The target is a co-chaperone DjlA N-terminal domain-containing protein from Bacteroidota, possibly just one domain of it: MSTSPKGRSIKLEHFANLVALAYSDNFLDEQEQAFLSERAEEYGLPADEVQKLIKTADELKFIVPLNEEEKEEQLSDIVYMAMIDGDVHEKEYQLCLAIAEKLGFRKKDLDYVIELTKKLWS

The starting design is a 90-residue, three-helix minibinder: SPYEGLSPGEREEYDARRRLRLKIRVLTARVKSILLYRKIRSEEIKRRLAALADELAEIFKALRRGGSIDAQQARYDAVVAAYRELRARA

Predicted structure:
Amino acid sequence: MSTSPKGRSIKLEHFANLVALAYSDNFLDEQEQAFLSERAEEYGLPADEVQKLIKTADELKFIVPLNEEEKEEQLSDIVYMAMIDGDVHEKEYQLCLAIAEKLGFRKKDLDYVIELTKKLWS
Amino acid sequence: SPYEGLSPGEREEYDARRRLRLKIRVLTARVKSILLYRKIRSEEIKRRLAALADELAEIFKALRRGGSIDAQQARYDAVVAAYRELRARA
């Protein structure tokens, strides 16, 4: 046990939130899978924990973090993932808005991050 | 509420700082995603993209320590310019 269980638990919870969002339409496309793999690698998540979360994706509940920086990380990651194919469809936008509001962000904060992401894709 | 007890000017500064943090996070995710899933043949381009991710991490640290928003915005803008050039070549 080389790291704090609390620290690993926070990043695992963040990853689980991304999995829950990605699976909301019951499908993970290749780009979503690549993004999730990158985040799992960045966080150093054990492969068995990642597989467990993916296998139970439909049972995952969104967990609001306490830390403002973790909330900001979640906001940017959920938008990036929702726009991974270059667009945000209405259903995805409404889901992102619901999550952003749970995180304590205003609609204008979400819309700002969406515009930032669009500029990077162009 | 992160705004509790803040004057209008302090709220404006908090929002500006938050927006720059979000800018950094989005560009960092983009650079790392390109490094991970694109098949980049040039070792030089890979090194330069990795260096941009490192610079973004340093800008983020400076913001967390209360660094000047204007100074970190300028550093961020330089990274965006370099990113645009490298993306076109990656």

The target's site is mostly helical. It combines acidic residues (E38, E41, E42, E68, E69, E72, E73, D109), a basic loop residue (R106) and a hydrophobic surface (L75, Y80, F105, Y112, V113, L116, L120, W121). The binder meets it mainly through helix 1. All structures and binding effects here are computed, and none has been tested experimentally. Each trial swaps binder residues in the parent sequence, the best design up to that point.

Trial 1. Binder L36, in helix 1, rests against target E38. True or false: L36→R is predicted to favor binding?

Result: True. R36 keeps that contact and adds a salt bridge to target E41. A positive charge probably suits this acidic patch better than a hydrophobic group. The swap joins the parent sequence.

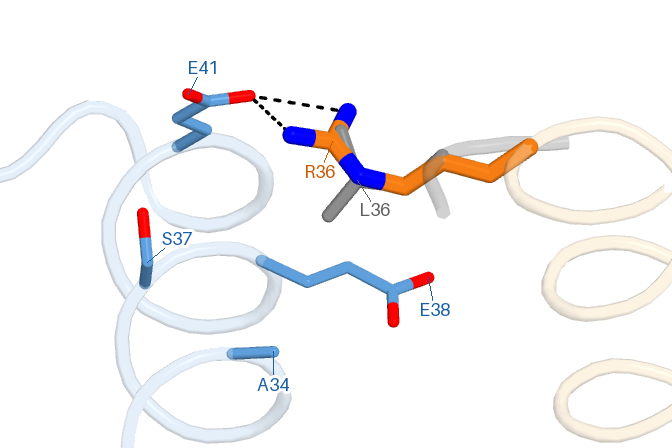
L36→R near target E38 and E41, with the old side chain gray, the new one orange and target residues blue. Throughout, dashed lines are the polar contacts of just the one model drawn; the text follows the consensus of the predictions, so the two can differ.

Trial 2. Binder R25, in helix 1, hydrogen-bonds to the backbone of target E69 and lies against E73 and S76. What effect does R25→T have on predicted affinity?

Result: It falls sharply, and the swap is dropped. The binder shifts, leaving T25 against target Y80 and L120. Arginine's reach and charge probably help hold the helix in place beside the glutamates.

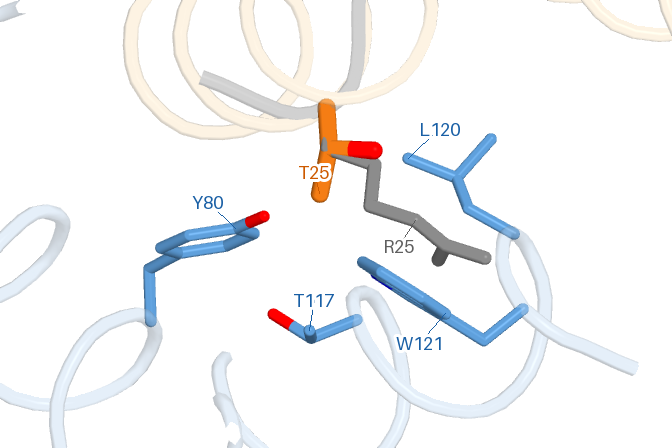
R25→T near target Y80, T117, L120 and W121, with the old binder laid onto the new pose.

Trial 3. Binder D15, in helix 1, forms a salt bridge with target R106. How does D15→A change modelled affinity?

Result: It lowers it, so D15 stays. Alanine makes no lasting contact. The lost charge pair is the likely cost, especially as target R106 also lies near the binder's positive R18.

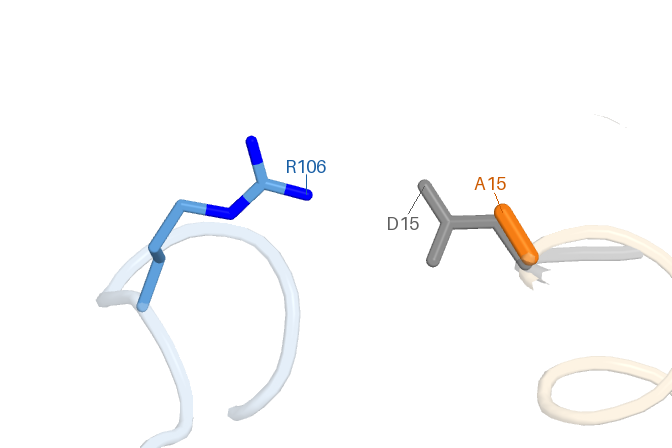
D15→A beside target R106.

Trial 4. Binder A29, in helix 1, touches target Y80. Is A29→G bad news for predicted binding?

Result: Neither good nor bad, and the parent sequence stands. Glycine loses the contact, suggesting that alanine's methyl group contributes little.

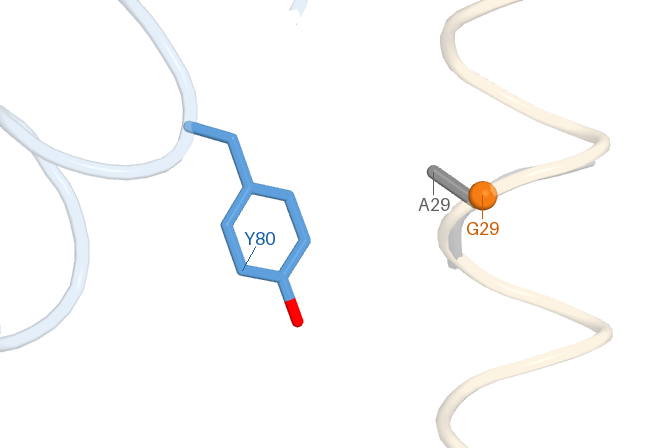
A29→G beside target Y80.

Trial 5. Binder K23 lies against target Y112 and L116, and binder Y37 hydrogen-bonds to the backbone of target A34. In helix 3, binder R87 bonds to the backbone of target L120 and S122. True or false: K23→V, Y37→I and R87→Y together are predicted to favor binding?

Result: False; they are predicted to weaken it, and are discarded. V23 touches target V113 and L116, I37 merely rests on A34, and Y87 has no stable partner. Binder R25 also loses its backbone bond. The missing hydrogen bonds may explain the decline, but no single swap can be blamed.

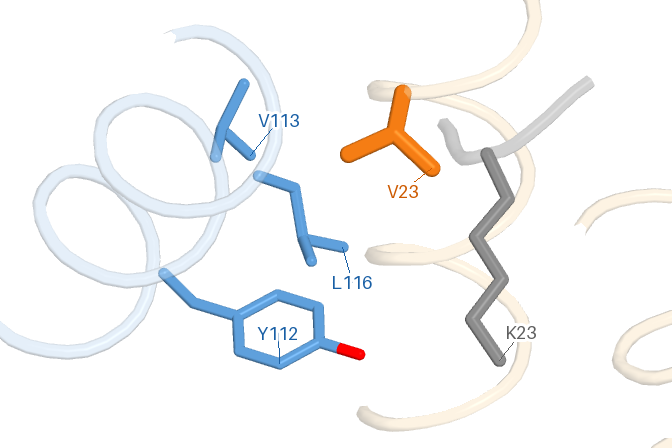
K23→V near target Y112, V113 and L116.

Trial 6. What effect does A29→E, replacing the binder's small contact with target Y80, have on predicted affinity?

Result: Nothing discernible, so A29 stays. E29 still touches Y80 and pairs with target R39, but sits near the negative E38 and E42. Attraction and repulsion may cancel. Meanwhile, binder R36 trades its salt bridge with target E41 for one with E38.

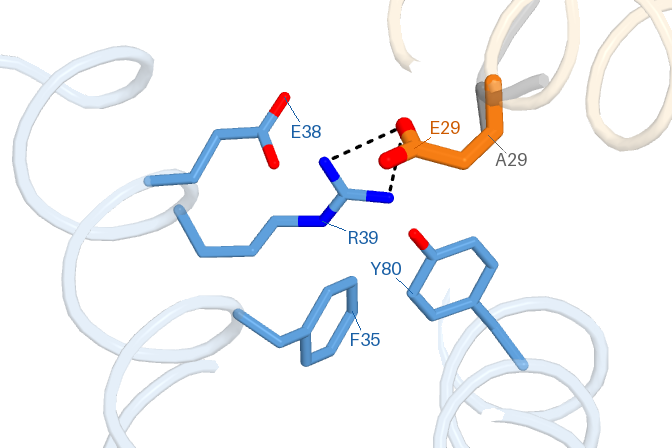
A29→E near target E38, R39 and Y80.

Trial 7. In helix 1, binder K23 touches target Y112 and L116, binder V26 nestles against target L116, T117 and L120, and binder R30 contacts target W121. How do K23→Y, V26→F and R30→Y change modelled affinity?

Result: They lower it and are not kept. The rings find partners: Y23 hydrogen-bonds to target D109, while F26 and Y30 reach target Y80 and T117. However, the binder shifts, and its R18 loses the salt bridge to D109. The combined bulk probably does not fit the original arrangement.

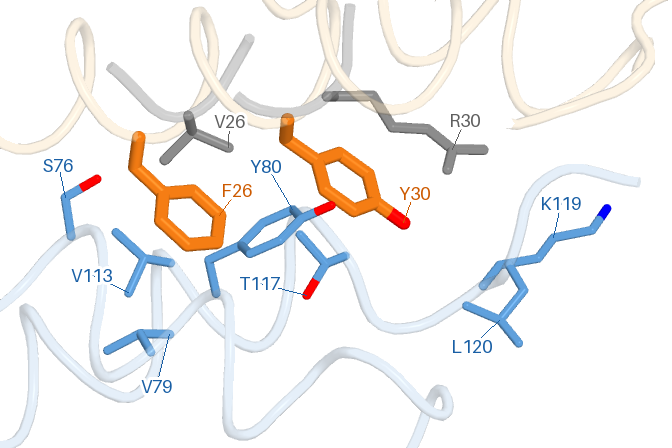
V26→F and R30→Y near target S76, V79, Y80, V113, T117 and L120.

Trial 8. Binder Y37, in helix 1, hydrogen-bonds to the backbone of target A34. Is Y37→F bad news for predicted binding?

Result: No, it makes little difference, and the parent sequence is unchanged. F37 lacks the hydroxyl and leans on target E38 instead, so that hydrogen bond appears dispensable.

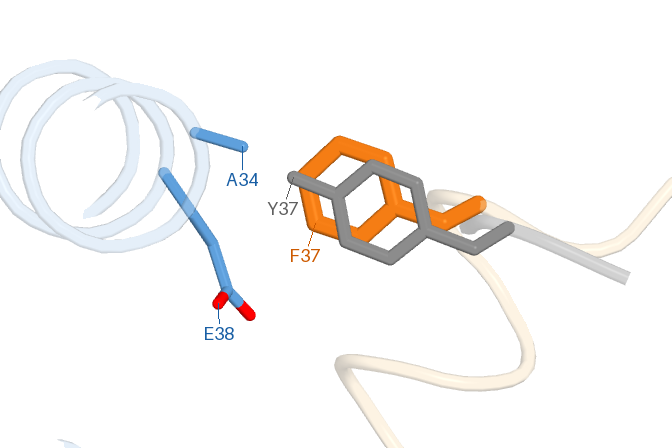
Y37→F near target A34 and E38.

Trial 9. Binder L22, in helix 1, sits against target E72, L75 and V113. Binder Y37 bonds to the backbone of target A34, and binder Q73, in helix 3, makes no steady contact. True or false: L22→F, Y37→H and Q73→V together are predicted to favor binding?

Result: True, and all three enter the parent sequence. F22 keeps leucine's partners and also reaches target F105. H37 only grazes target E38, and V73 stays clear of the target. Elsewhere, binder Y3 gains a hydrogen bond to target R106, and binder R18 a salt bridge to target E68. Fuller hydrophobic packing at position 22 is a plausible cause, though this trial does not isolate it.

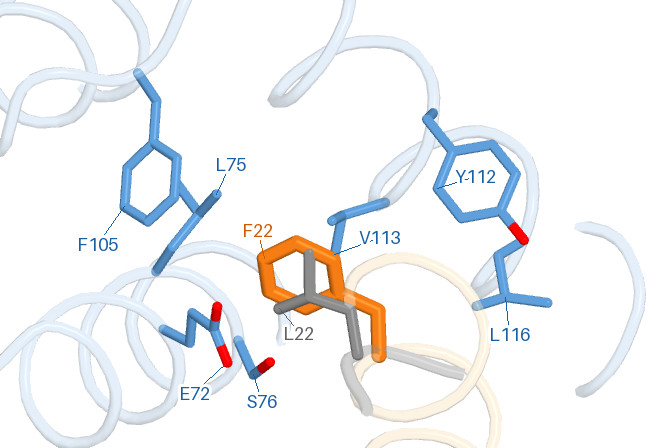
L22→F near target E72, L75, F105 and V113.

Trial 10. Binder F22 contacts target E72, L75, F105 and V113, and binder R30 lies on target W121. In helix 3, binder Y83 hydrogen-bonds to the backbone of target L120. What effect do F22→I, R30→W and Y83→W have on predicted affinity?

Result: It drops steeply, and none is kept. I22 retains only target V113, W83 just brushes L120, and binder R18 loses its salt bridges to target E68 and E72. W30 spreads across target Y80, T117, L120 and W121, but this apparently cannot offset the losses.

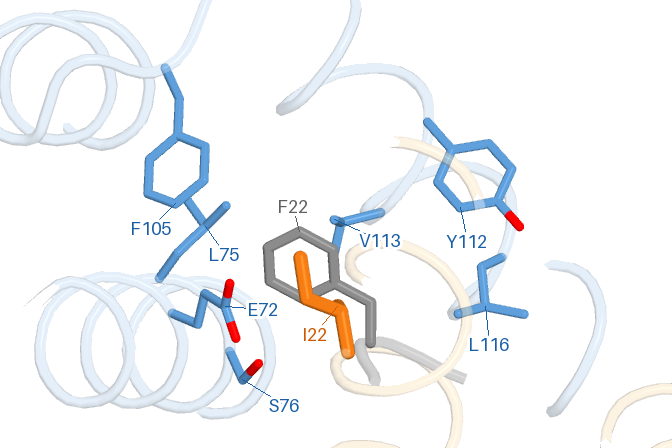
F22→I near target E72, L75, F105 and V113.

Trial 11. Binder R87 hydrogen-bonds to the backbone of target L120 and S122. How does R87→K change modelled affinity?

Result: It leaves it about the same, so R87 stays. K87 bonds to the same residues and to the backbone of target W121. Either long, positive donor seems to suit this end of the target chain.

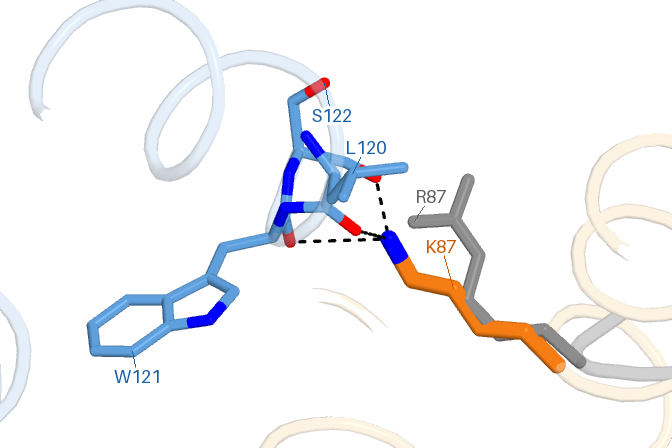
R87→K near target L120, W121 and S122.

Trial 12. In helix 1, binder R18 forms salt bridges with target E68, E72 and D109. Binder R25 bonds to the backbone of target E69, and binder L27 touches target L120. Are R18→H, R25→N and L27→I bad news for predicted binding?

Result: Yes, very bad news, and they are discarded. The binder cannot be placed reliably, so its new contacts are unknown. Losing both arginines beside the acidic residues is the likely cause, consistent with trial 2.

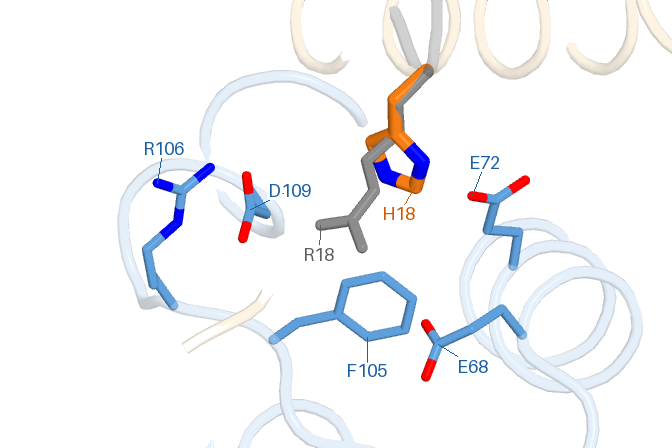
R18→H near target E68, E72, R106 and D109, with the variant laid onto the earlier design's pose.

Trial 13. Binder R30 lies against target W121. True or false: R30→Q is predicted to favor binding?

Result: False; predicted binding is essentially unaffected, and R30 stays. Q30 keeps the contact and hydrogen-bonds to W121, while binder Y83 loses its backbone bond. Position 30 seems not to need a charge.

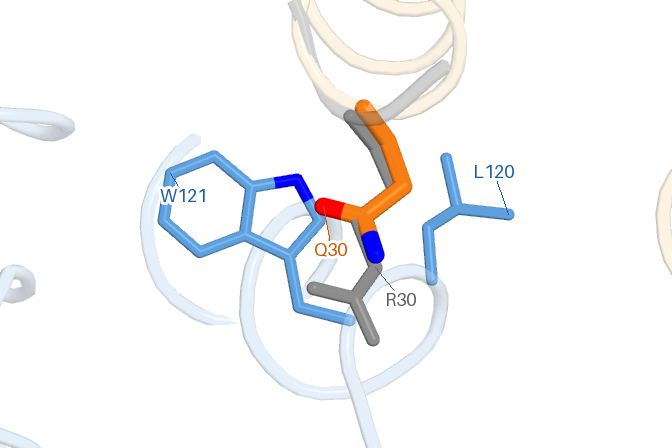
R30→Q near target L120 and W121.

Trial 14. In helix 1, binder Y14 skims target E68 and E72, binder R19 rests on target Y112, and binder V26 meets target L116, T117 and L120. What effect do Y14→F, R19→Y and V26→W have on predicted affinity?

Result: It decreases, and the parent sequence stands. F14 makes no steady contact, and W26 lies against target L116, K119 and L120. Y19 hydrogen-bonds to target D109, which loses its salt bridge with binder R18. As in trial 7, added rings may be disturbing useful contacts, though their separate effects are unknown.

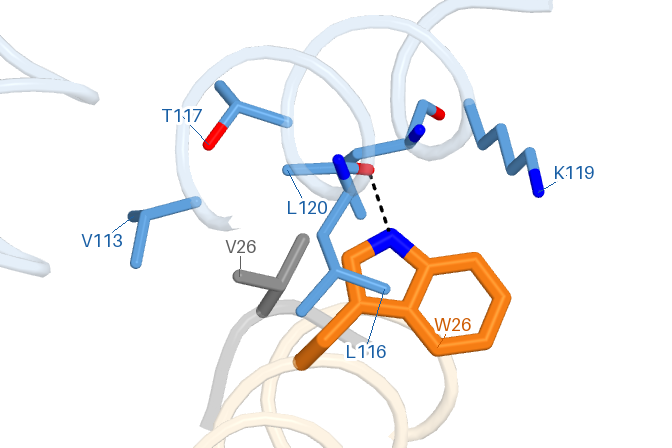
V26→W near target L116, T117, K119 and L120.

Trial 15. Binder Y14 only grazes the target, binder F22 reaches target L75, F105 and V113, and binder R36 pairs with target E41. How do Y14→P, F22→Y and R36→S change modelled affinity?

Result: They lower it greatly and are dropped. P14 has no stable contact, Y22 touches target Y112 in place of F105, and S36 loses the salt bridge. Proline may also distort helix 1, so any of the swaps could contribute.

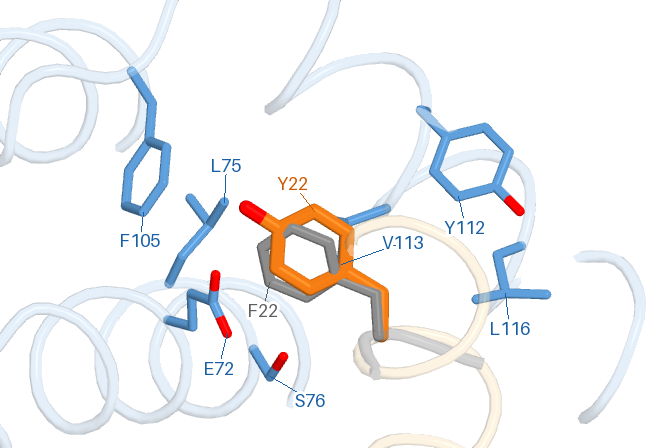
F22→Y near target L75, F105, Y112 and V113.

Trial 16. In helix 1, binder D15 and R21 form salt bridges with target R106 and E72, respectively, and binder R19 rests on target Y112. Are D15→Y, R19→S and R21→Y bad news for predicted binding?

Result: Yes, markedly so, and they are not kept. Y15 finds no steady partner, S19 hydrogen-bonds to target Y112, and Y21 lies against E72 without pairing charges. Binder R18 also loses its bridge to E72. The broken salt bridges are the likely cost, in line with trial 3.

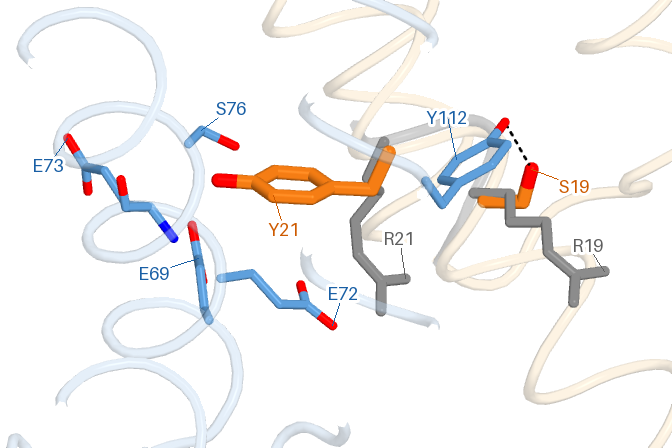
R21→Y and R19→S near target E69, E72, E73 and Y112.

The best design comes from trial 9 and carries L22→F, L36→R, Y37→H and Q73→V. Its modelled interface is confident, and it is predicted to bind far better than the starting design: SPYEGLSPGEREEYDARRRLRFKIRVLTARVKSILRHRKIRSEEIKRRLAALADELAEIFKALRRGGSIDAQVARYDAVVAAYRELRARA

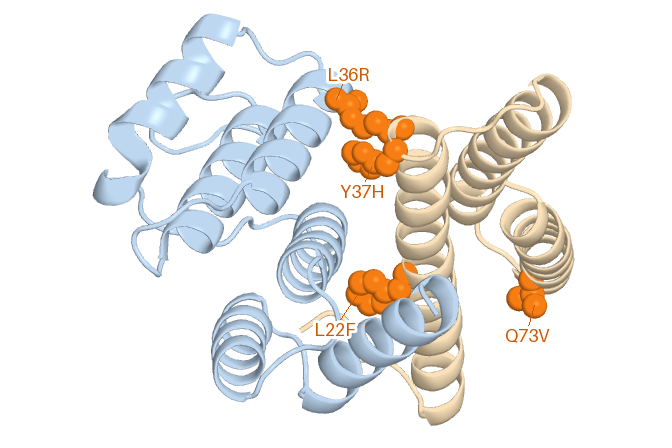
The final complex, with the target pale blue, the binder pale orange and side chains that differ from the start as orange spheres.

The predictions favor a binder whose helix 1 matches the target's charges. Single swaps support arginine at binder position 25 beside target E69 and E73, arginine at 36 beside target E38 and E41, and aspartate at 15 opposite target R106. Combined swaps also point to binder R18 and R21 near target E72, and to phenylalanine at 22 against target L75, F105 and V113, with a compact valine at 26.

Other positions look more tolerant: binder 29 accepts glycine or glutamate, 30 glutamine, 37 phenylalanine and 87 lysine. The predictions argue against removing the helix's charge pairs or shortening R25. They also discourage adding several bulky rings around positions 19, 23, 26 and 30, where new contacts come with the loss of existing salt bridges.